User: The target is the tail terminator from an unclassified Caudoviricetes virus.

Target sequence: MATNWAQAAQELSKLIEDNTKYEADVQPSNLNIPGFWVTPVSRDFDTLDGESSLVTFEVFGVVSPAPGVMDVLTELSDMQDALRELGDTLPQLHGIAQFAEIYQVALDSKNPDGLPGIKTTITLEVD

Starting nanobody, numbered sequentially along the chain: EVQLVESGGGLVQPGGSLRLSCAASGGTSSINVTGWFRQAPGKEREFVAAISTDLGYTAYADSVKGRFTISADNSKNTAYLQMNSLKPEDTAVYYCAKAQSIGNYDWGQGTLVTVSS

In silico complex, binder last:
């Protein structure tokens, strides 16, 4: 019983929105900032006991640079904490890896240089 | 009420080095972001460097990259700014700031750095 990538991404996006104070979206043009962009990445297809699959996503927490460096770092740190807490509370989330690197995340053509963000890899168990 | 105390300022010749410290005491949020700013006479306060130990990230103003290094020792609640290859343009009062939440910072009293022959 395979859940396609798009449905799994939408499920993860909803889990983030329902369990953190931040918005999340798979469509970068729909995302309000600050928010989480759930990107379409799948690394492994495992069947746990033949009843489910593990799907891995790259999730970018993205913020506005406008208030300045201190605000950017502070908000990204809060976003990192939110995902860590999510992984601690939701049993369907199996792996949360956070990267010590700030990315310039291009969400759409309106911000061609990108916006500051952090990357988190999240593995979701789906039926 | 976090209290921040800067130290390590002084008079130094061009090309010299100083190390500033910012010791924090009192309540601390889970957000571990500390920054250094400076203000020269008659000028606006400007960003110098920031560190997040949570994110493992440092940032620098272009004017100090390669010469200044920010670090932190969370066990001592202290941040440091190592300033090398100092120039007269670095003369300013240096302030540290510590984030409590987004948009809420505590500030130190400042320490004077003078770079002059």
């Amino acid at each position: 019983m395979a859940t396609n990538w798009a449905q799994a991404a939408q499920e993860l996006s909803k889990l983030i929105e329902d369990n953190t104070k931040y918005e999340a979206d798979v469509q970068p043009s729909n995302l309000n900032i600050p928010g989480f962009w759930v990107t379409p990445v799948s690394r492994d297809f495992d069947t746990l006991d033949g009843e489910s699959s593990l799907v891995t996503f790259e999730v970018f927490g993205v913020v506005s640079p406008a208030p300045g460096v201190m605000d950017v770092l502070t908000e990204l740190s809060d976003m990192q904490d939110a995902l860590r807490e999510l992984g601690d509370t939701l049993p369907q989330l199996h792996g949360i890896a956070q990267f010590a690197e700030i990315y310039q995340v291009a969400l759409d053509s309106k911000n061609p240089d990108g916006l500051p963000g952090i990357k988190t890899t999240i593995t979701l168990e789906v039926d | 009420e976090v209290q921040l105390v800067e130290s390590g300022g002084g008079l130094v010749q061009p090309g010299g080095s100083l190390r500033l410290s910012c010791a924090a005491s009192g309540g601390t949020s889970s957000i571990n972001v500390t920054g250094w700013f400076r203000q020269a006479p008659g000028k606006e306060r400007e960003f110098v460097a920031a560190i997040s130990t949570d994110l493992g990230y440092t940032a620098y103003a272009d004017s100090v990259k390669g010469r200044f290094t920010i670090s932190a020792d969370n066990s001592k609640n202290t941040a440091y700014l190592q300033m090398n290859s100092l120039k007269p343009e670095d003369t300013a009062v240096y302030y540290c700031a510590k984030a409590q939440s987004i948009g809420n910072y505590d500030w130190g009293q400042g320490t004077l750095v003078t770079v002059s022959s």

Advisor: All structures and binding effects here come from computation, not from laboratory measurement.

User: I'm thinking about Y57N+A59L+Y105L for the binder. Worth it?

Advisor: Probably not; binding is predicted to fall sharply. In the starting design, Y57 in CDR2 rests against target L73 and I102, framework-adjacent A59 grazes target V69, and Y105 in CDR3 lies on target M70 and hydrogen-bonds to D71. The variant has no reliable modelled placement. Losing both aromatic rings may matter, but no single edit can be blamed.

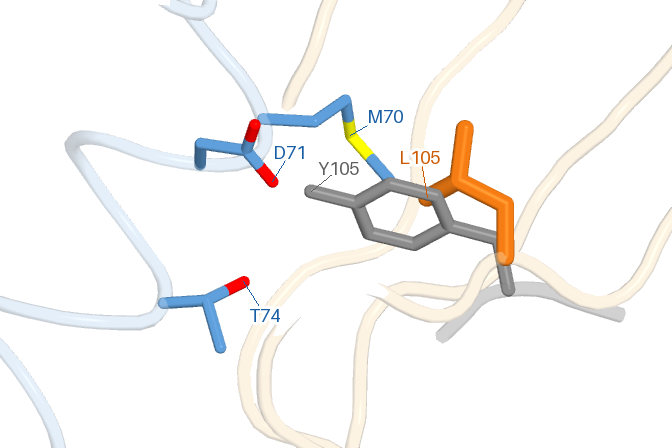
Y105L near target M70, D71 and T74, with the variant overlaid on the earlier pose, the old side chain gray, the new one orange and target residues blue. Here and below, any dashes link polar atoms that lie close in one sampled model; the text counts only contacts that most of the models share.

User: Relative to the starting design, is S52Q a tighter or a looser binder?

Advisor: Looser, by prediction. This CDR2 serine sits against target L73. Glutamine instead reaches target S77 and hydrogen-bonds to it, while binder L55 loses its hold on target L73 and L76. The new bond seemingly fails to repay that lost hydrophobic packing.

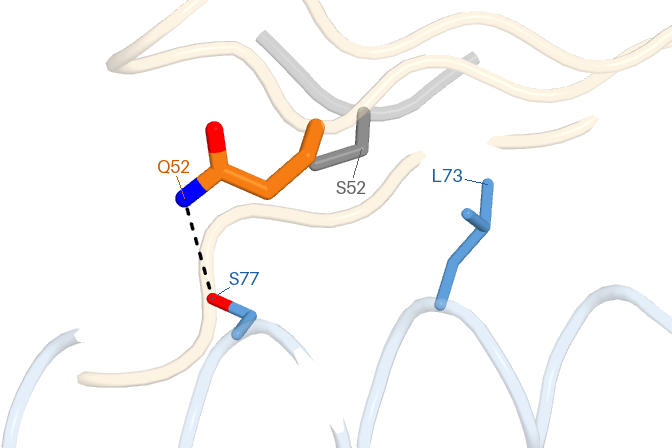
S52Q beside target L73 and S77.

User: Is L55I a gain or a loss for binding?

Advisor: A predicted gain, making it the best design so far. In CDR2, leucine touches target L73, L76, S77 and Q80. Isoleucine keeps L76 and Q80 and reaches I118 on a target strand. Binder S52 also gains a hydrogen bond to target S77, and binder D54 a backbone bond to target R84. Branching nearer the backbone may fit this spot better while staying hydrophobic.

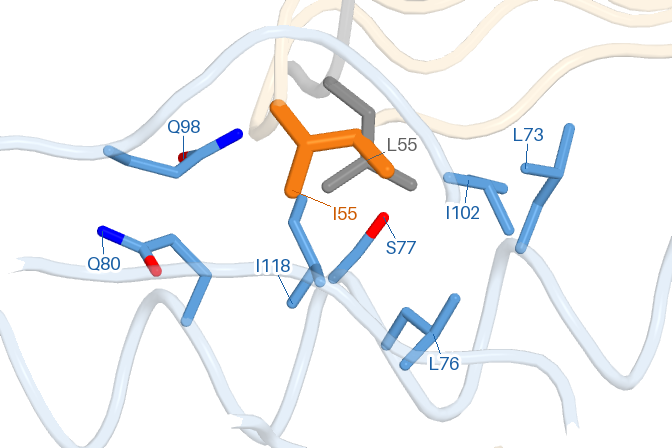
L55I among target L73, L76, S77, Q80 and I118.

User: Y57V on top of that: keep or toss?

Advisor: Keep; modelled binding improves, so the best design so far now carries L55I+Y57V. Tyrosine spans target L73, E101 and I102. Valine leaves L73 and settles against the target loop of A100, E101 and I102, which perhaps suits a compact hydrophobic group. In CDR3, the binder's own I102 gains contact with target D78, though Y105 loses a hydrogen bond to the target's M70 backbone.

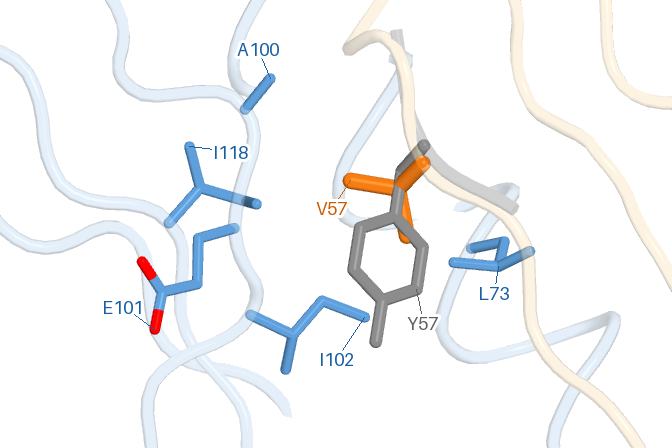
Y57V with target L73, A100, E101 and I102.

User: Does D54Q strengthen the binder's hold?

Advisor: No, predicted binding stays roughly where it was, and the edit is not kept. This CDR2 aspartate touches target S77 and sits near the like-charged D81. Glutamine replaces that repulsion with a hydrogen bond to D81. However, the backbone bond to target R84 disappears, as does binder I102's contact with target D78, so the effects may cancel.

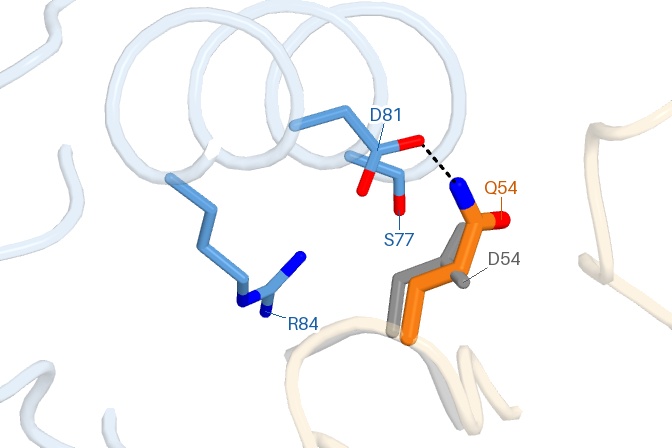
D54Q near target S77, D81 and R84.

User: Is T34S worth making?

Advisor: Not for binding; no real change is expected, so T34 stays. Either residue at this CDR1 position only brushes target M70, which suggests that threonine's extra methyl contributes little.

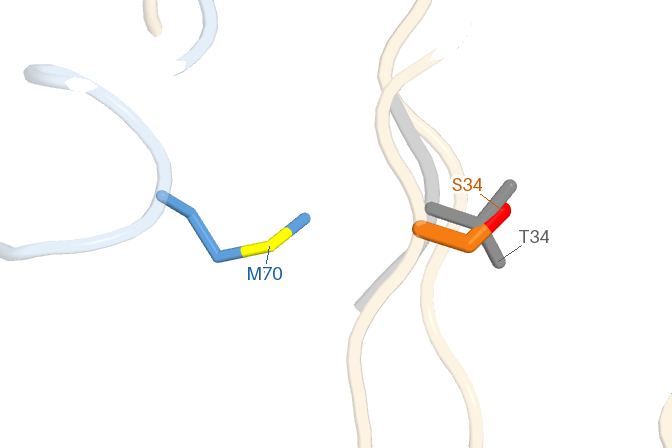
T34S near target M70.

User: Is V33I+A99R+S101R tighter or looser than the best design so far?

Advisor: Much looser, in the prediction. In CDR1, I33 adds target T74 to valine's contacts with M70 and L73. In CDR3, A99 rests on target T74, whereas arginine also hydrogen-bonds to it and forms a salt bridge with D71. Binder S101 skims target T74, and its replacement finds no lasting partner. Binder I55 loses a backbone bond to target Q98. The added contacts don't explain the drop, and the set is discarded.

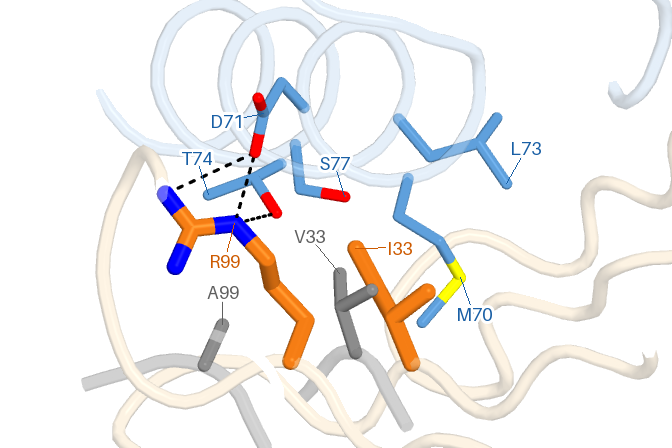
V33I and A99R with target M70, D71, L73 and T74.

User: And V33I alone, gain or loss?

Advisor: A predicted loss, so V33 stays. Isoleucine again reaches target T74 as well as M70 and L73, but binder I31 loses T74, and binder S52 loses its hydrogen bond to target S77. Although binder D54 and G103 gain hydrogen bonds, the extra carbon may unsettle its neighbours in this setting.

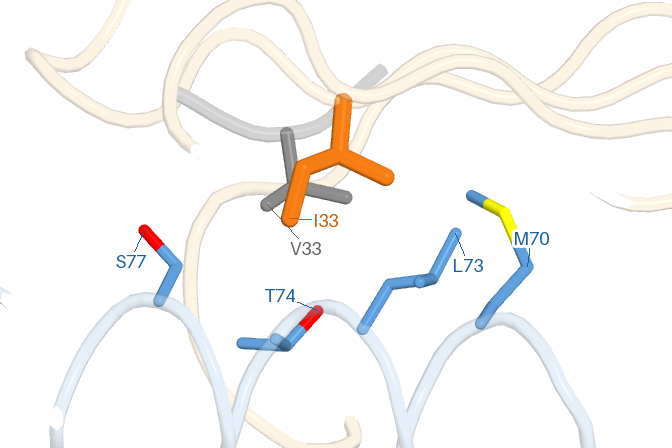
V33I against target M70, L73 and T74.

User: I102V in the binder: keep or toss?

Advisor: Either; computed binding is essentially unaffected, and isoleucine remains. It lies against target E75 and D78, while valine lies against D71, T74 and E75, and binder G103 gains a backbone bond to target D71. This part of CDR3 seems to trade one set of helix contacts for another.

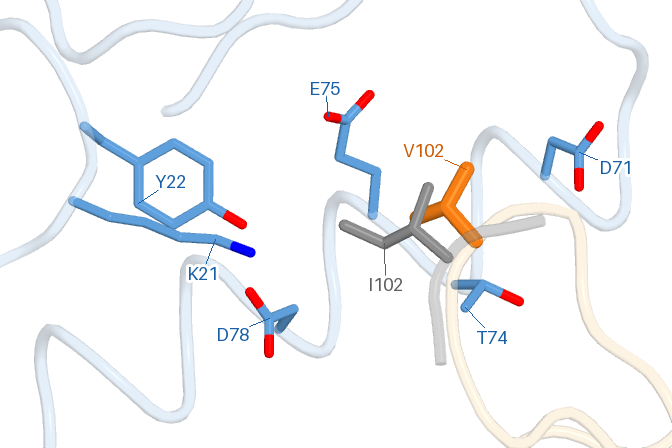
Binder I102V with target D71, T74, E75 and D78.

User: Does A99R by itself strengthen binding?

Advisor: No, binding is predicted to get far weaker. Arginine keeps alanine's contact with target T74 and forms a salt bridge with D71, but binder I102 comes away from target E75 and D78. The long side chain plausibly displaces CDR3, outweighing the charge pairing. It could also account for much of the drop with V33I+A99R+S101R.

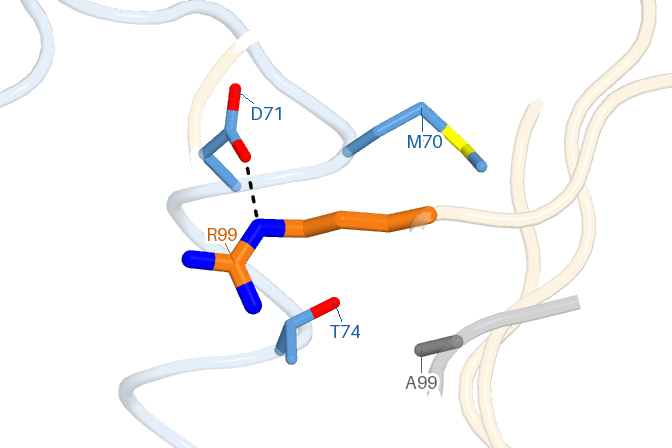
A99R beside target M70, D71 and T74.

User: What about G35S? Worth it?

Advisor: Probably not; a steep fall in binding is predicted. This CDR1 glycine has only glancing contact with target M70. Serine presses against the methionine, and binder V33 loses its own contact there. Glycine may leave room that M70 needs, so even a small polar side chain intrudes.

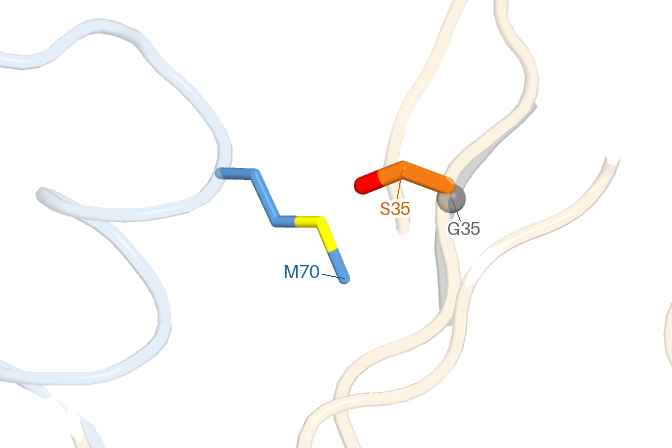
G35S next to target M70.

User: Is G103N tighter or looser than the best design so far?

Advisor: Neither; predicted affinity is about the same, so glycine stays. Both residues at this CDR3 position hardly meet target D71, and the added amide apparently finds nothing useful to do.

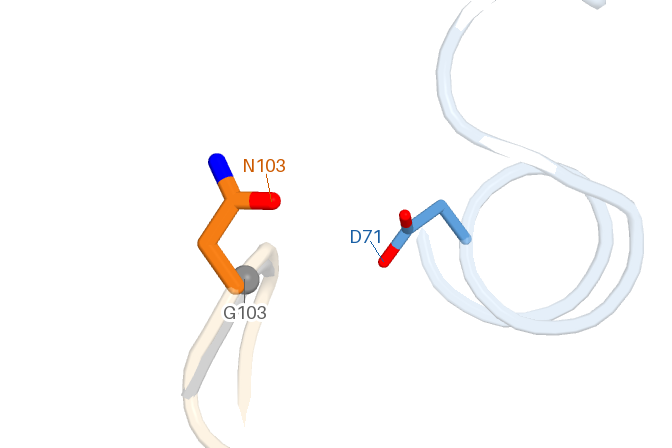
G103N near target D71.

User: Is V33I+T34S+I102V a gain or a loss?

Advisor: Seemingly a loss, going by the prediction, and it is set aside. Binder I33 adds target T74, S34 still just grazes target M70, and V102 swaps target D78 for D71 and T74. Binder S52 again loses its bond to target S77. Since the other two edits are neutral individually, V33I is the likeliest cause.

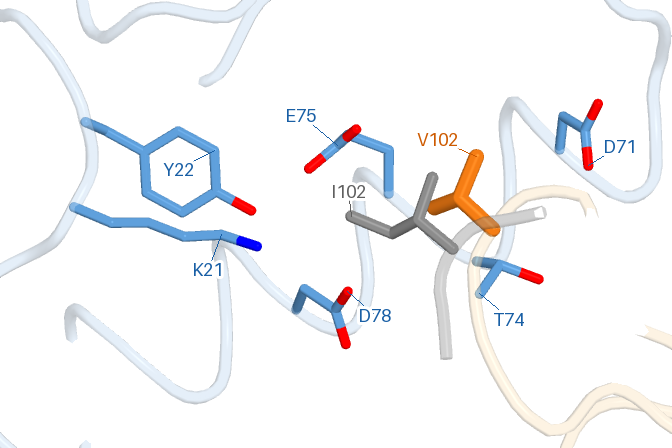
Binder I102V, from the combined candidate, with target D71, T74, E75 and D78.

User: I31L+V33F+D54E: keep or toss?

Advisor: Toss; predicted binding worsens greatly. Beforehand, I31 in CDR1 touches target T74, V33 covers target M70 and L73, and D54 sits by target S77, D81 and R84. Afterwards no trustworthy pose emerges, so the new contacts are unknown. Phenylalanine might crowd the helix, and glutamate retains the negative charge, but neither effect is isolated.

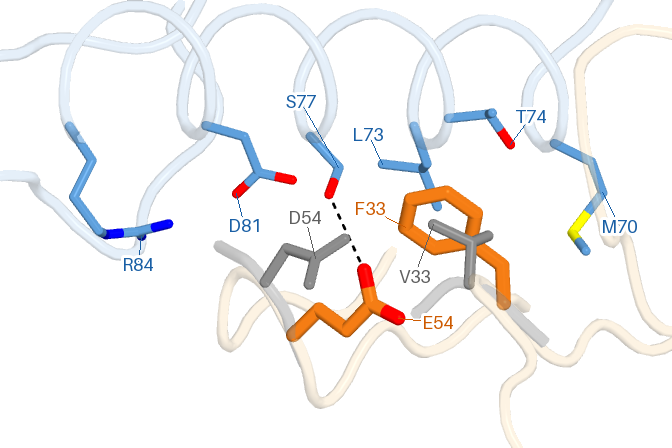
V33F and D54E with target M70, L73, S77, D81 and R84.

User: Does I31R+V33I+Y105S strengthen the hold on the target?

Advisor: Yes, it is predicted to strengthen binding, and all three edits are kept. Where binder I31 touches target T74, arginine lies along S77 and D78 and forms salt bridges with D78 and D81. Binder I33 covers target M70, L73 and T74. Binder S105 gives up tyrosine's packing and its hydrogen bond to target D71, merely brushing M70, while binder G103 gains a backbone bond to D71.

Pairing a positive charge with the acidic helix is an appealing explanation, and I33 may fit better once position 31 vacates T74. Still, neither I31R nor Y105S appears alone, so the credit belongs to the combination.

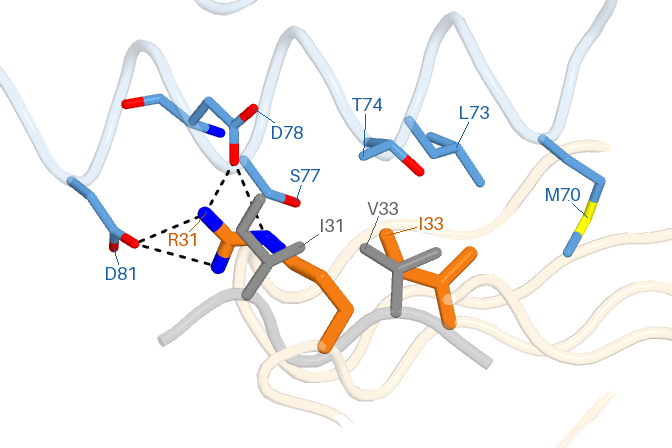
I31R and V33I with target M70, L73, T74, S77, D78 and D81.

User: Which design is best overall?

Advisor: That last candidate, carrying I31R+V33I+L55I+Y57V+Y105S. It has a confidently modelled interface and is predicted to bind far better than the start.

Final sequence: EVQLVESGGGLVQPGGSLRLSCAASGGTSSRNITGWFRQAPGKEREFVAAISTDIGVTAYADSVKGRFTISADNSKNTAYLQMNSLKPEDTAVYYCAKAQSIGNSDWGQGTLVTVSS

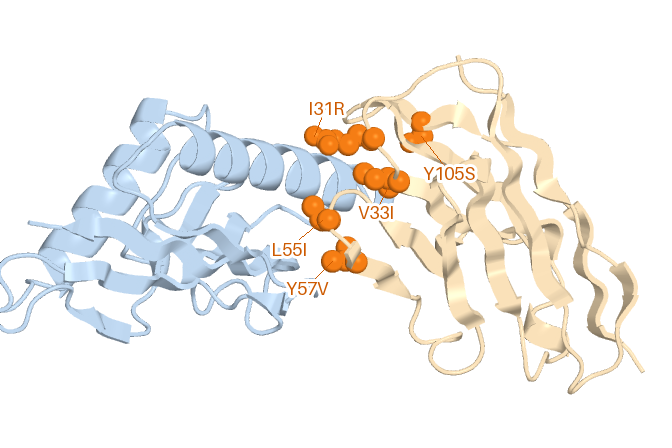
The final complex, with the target pale blue, the binder pale orange and the side chains that differ from the start as orange spheres.

User: What does this target want from a binder?

Advisor: The predictions favor hydrophobic cover for the target helix: framework F47 on V69, framework F37 on M70, and binder position 33 over M70 and L73. In CDR2 they favor compact, branched side chains, with I55 against target L76, Q80 and I118, and V57 against the target's A100 to I102 loop. In CDR3, isoleucine or valine serves at 102, and the backbone at 103 can bond to target D71. Arginine at binder 31, facing target D78 and D81, is favored together with I33 and S105, although V33I alone is not.

The predictions argue against serine in place of binder G35, glutamine at 52 and arginine at 99. Each makes a new contact while a neighbour loses its packing, so even a salt bridge or hydrogen bond seems to help only where the surrounding fit can accommodate it.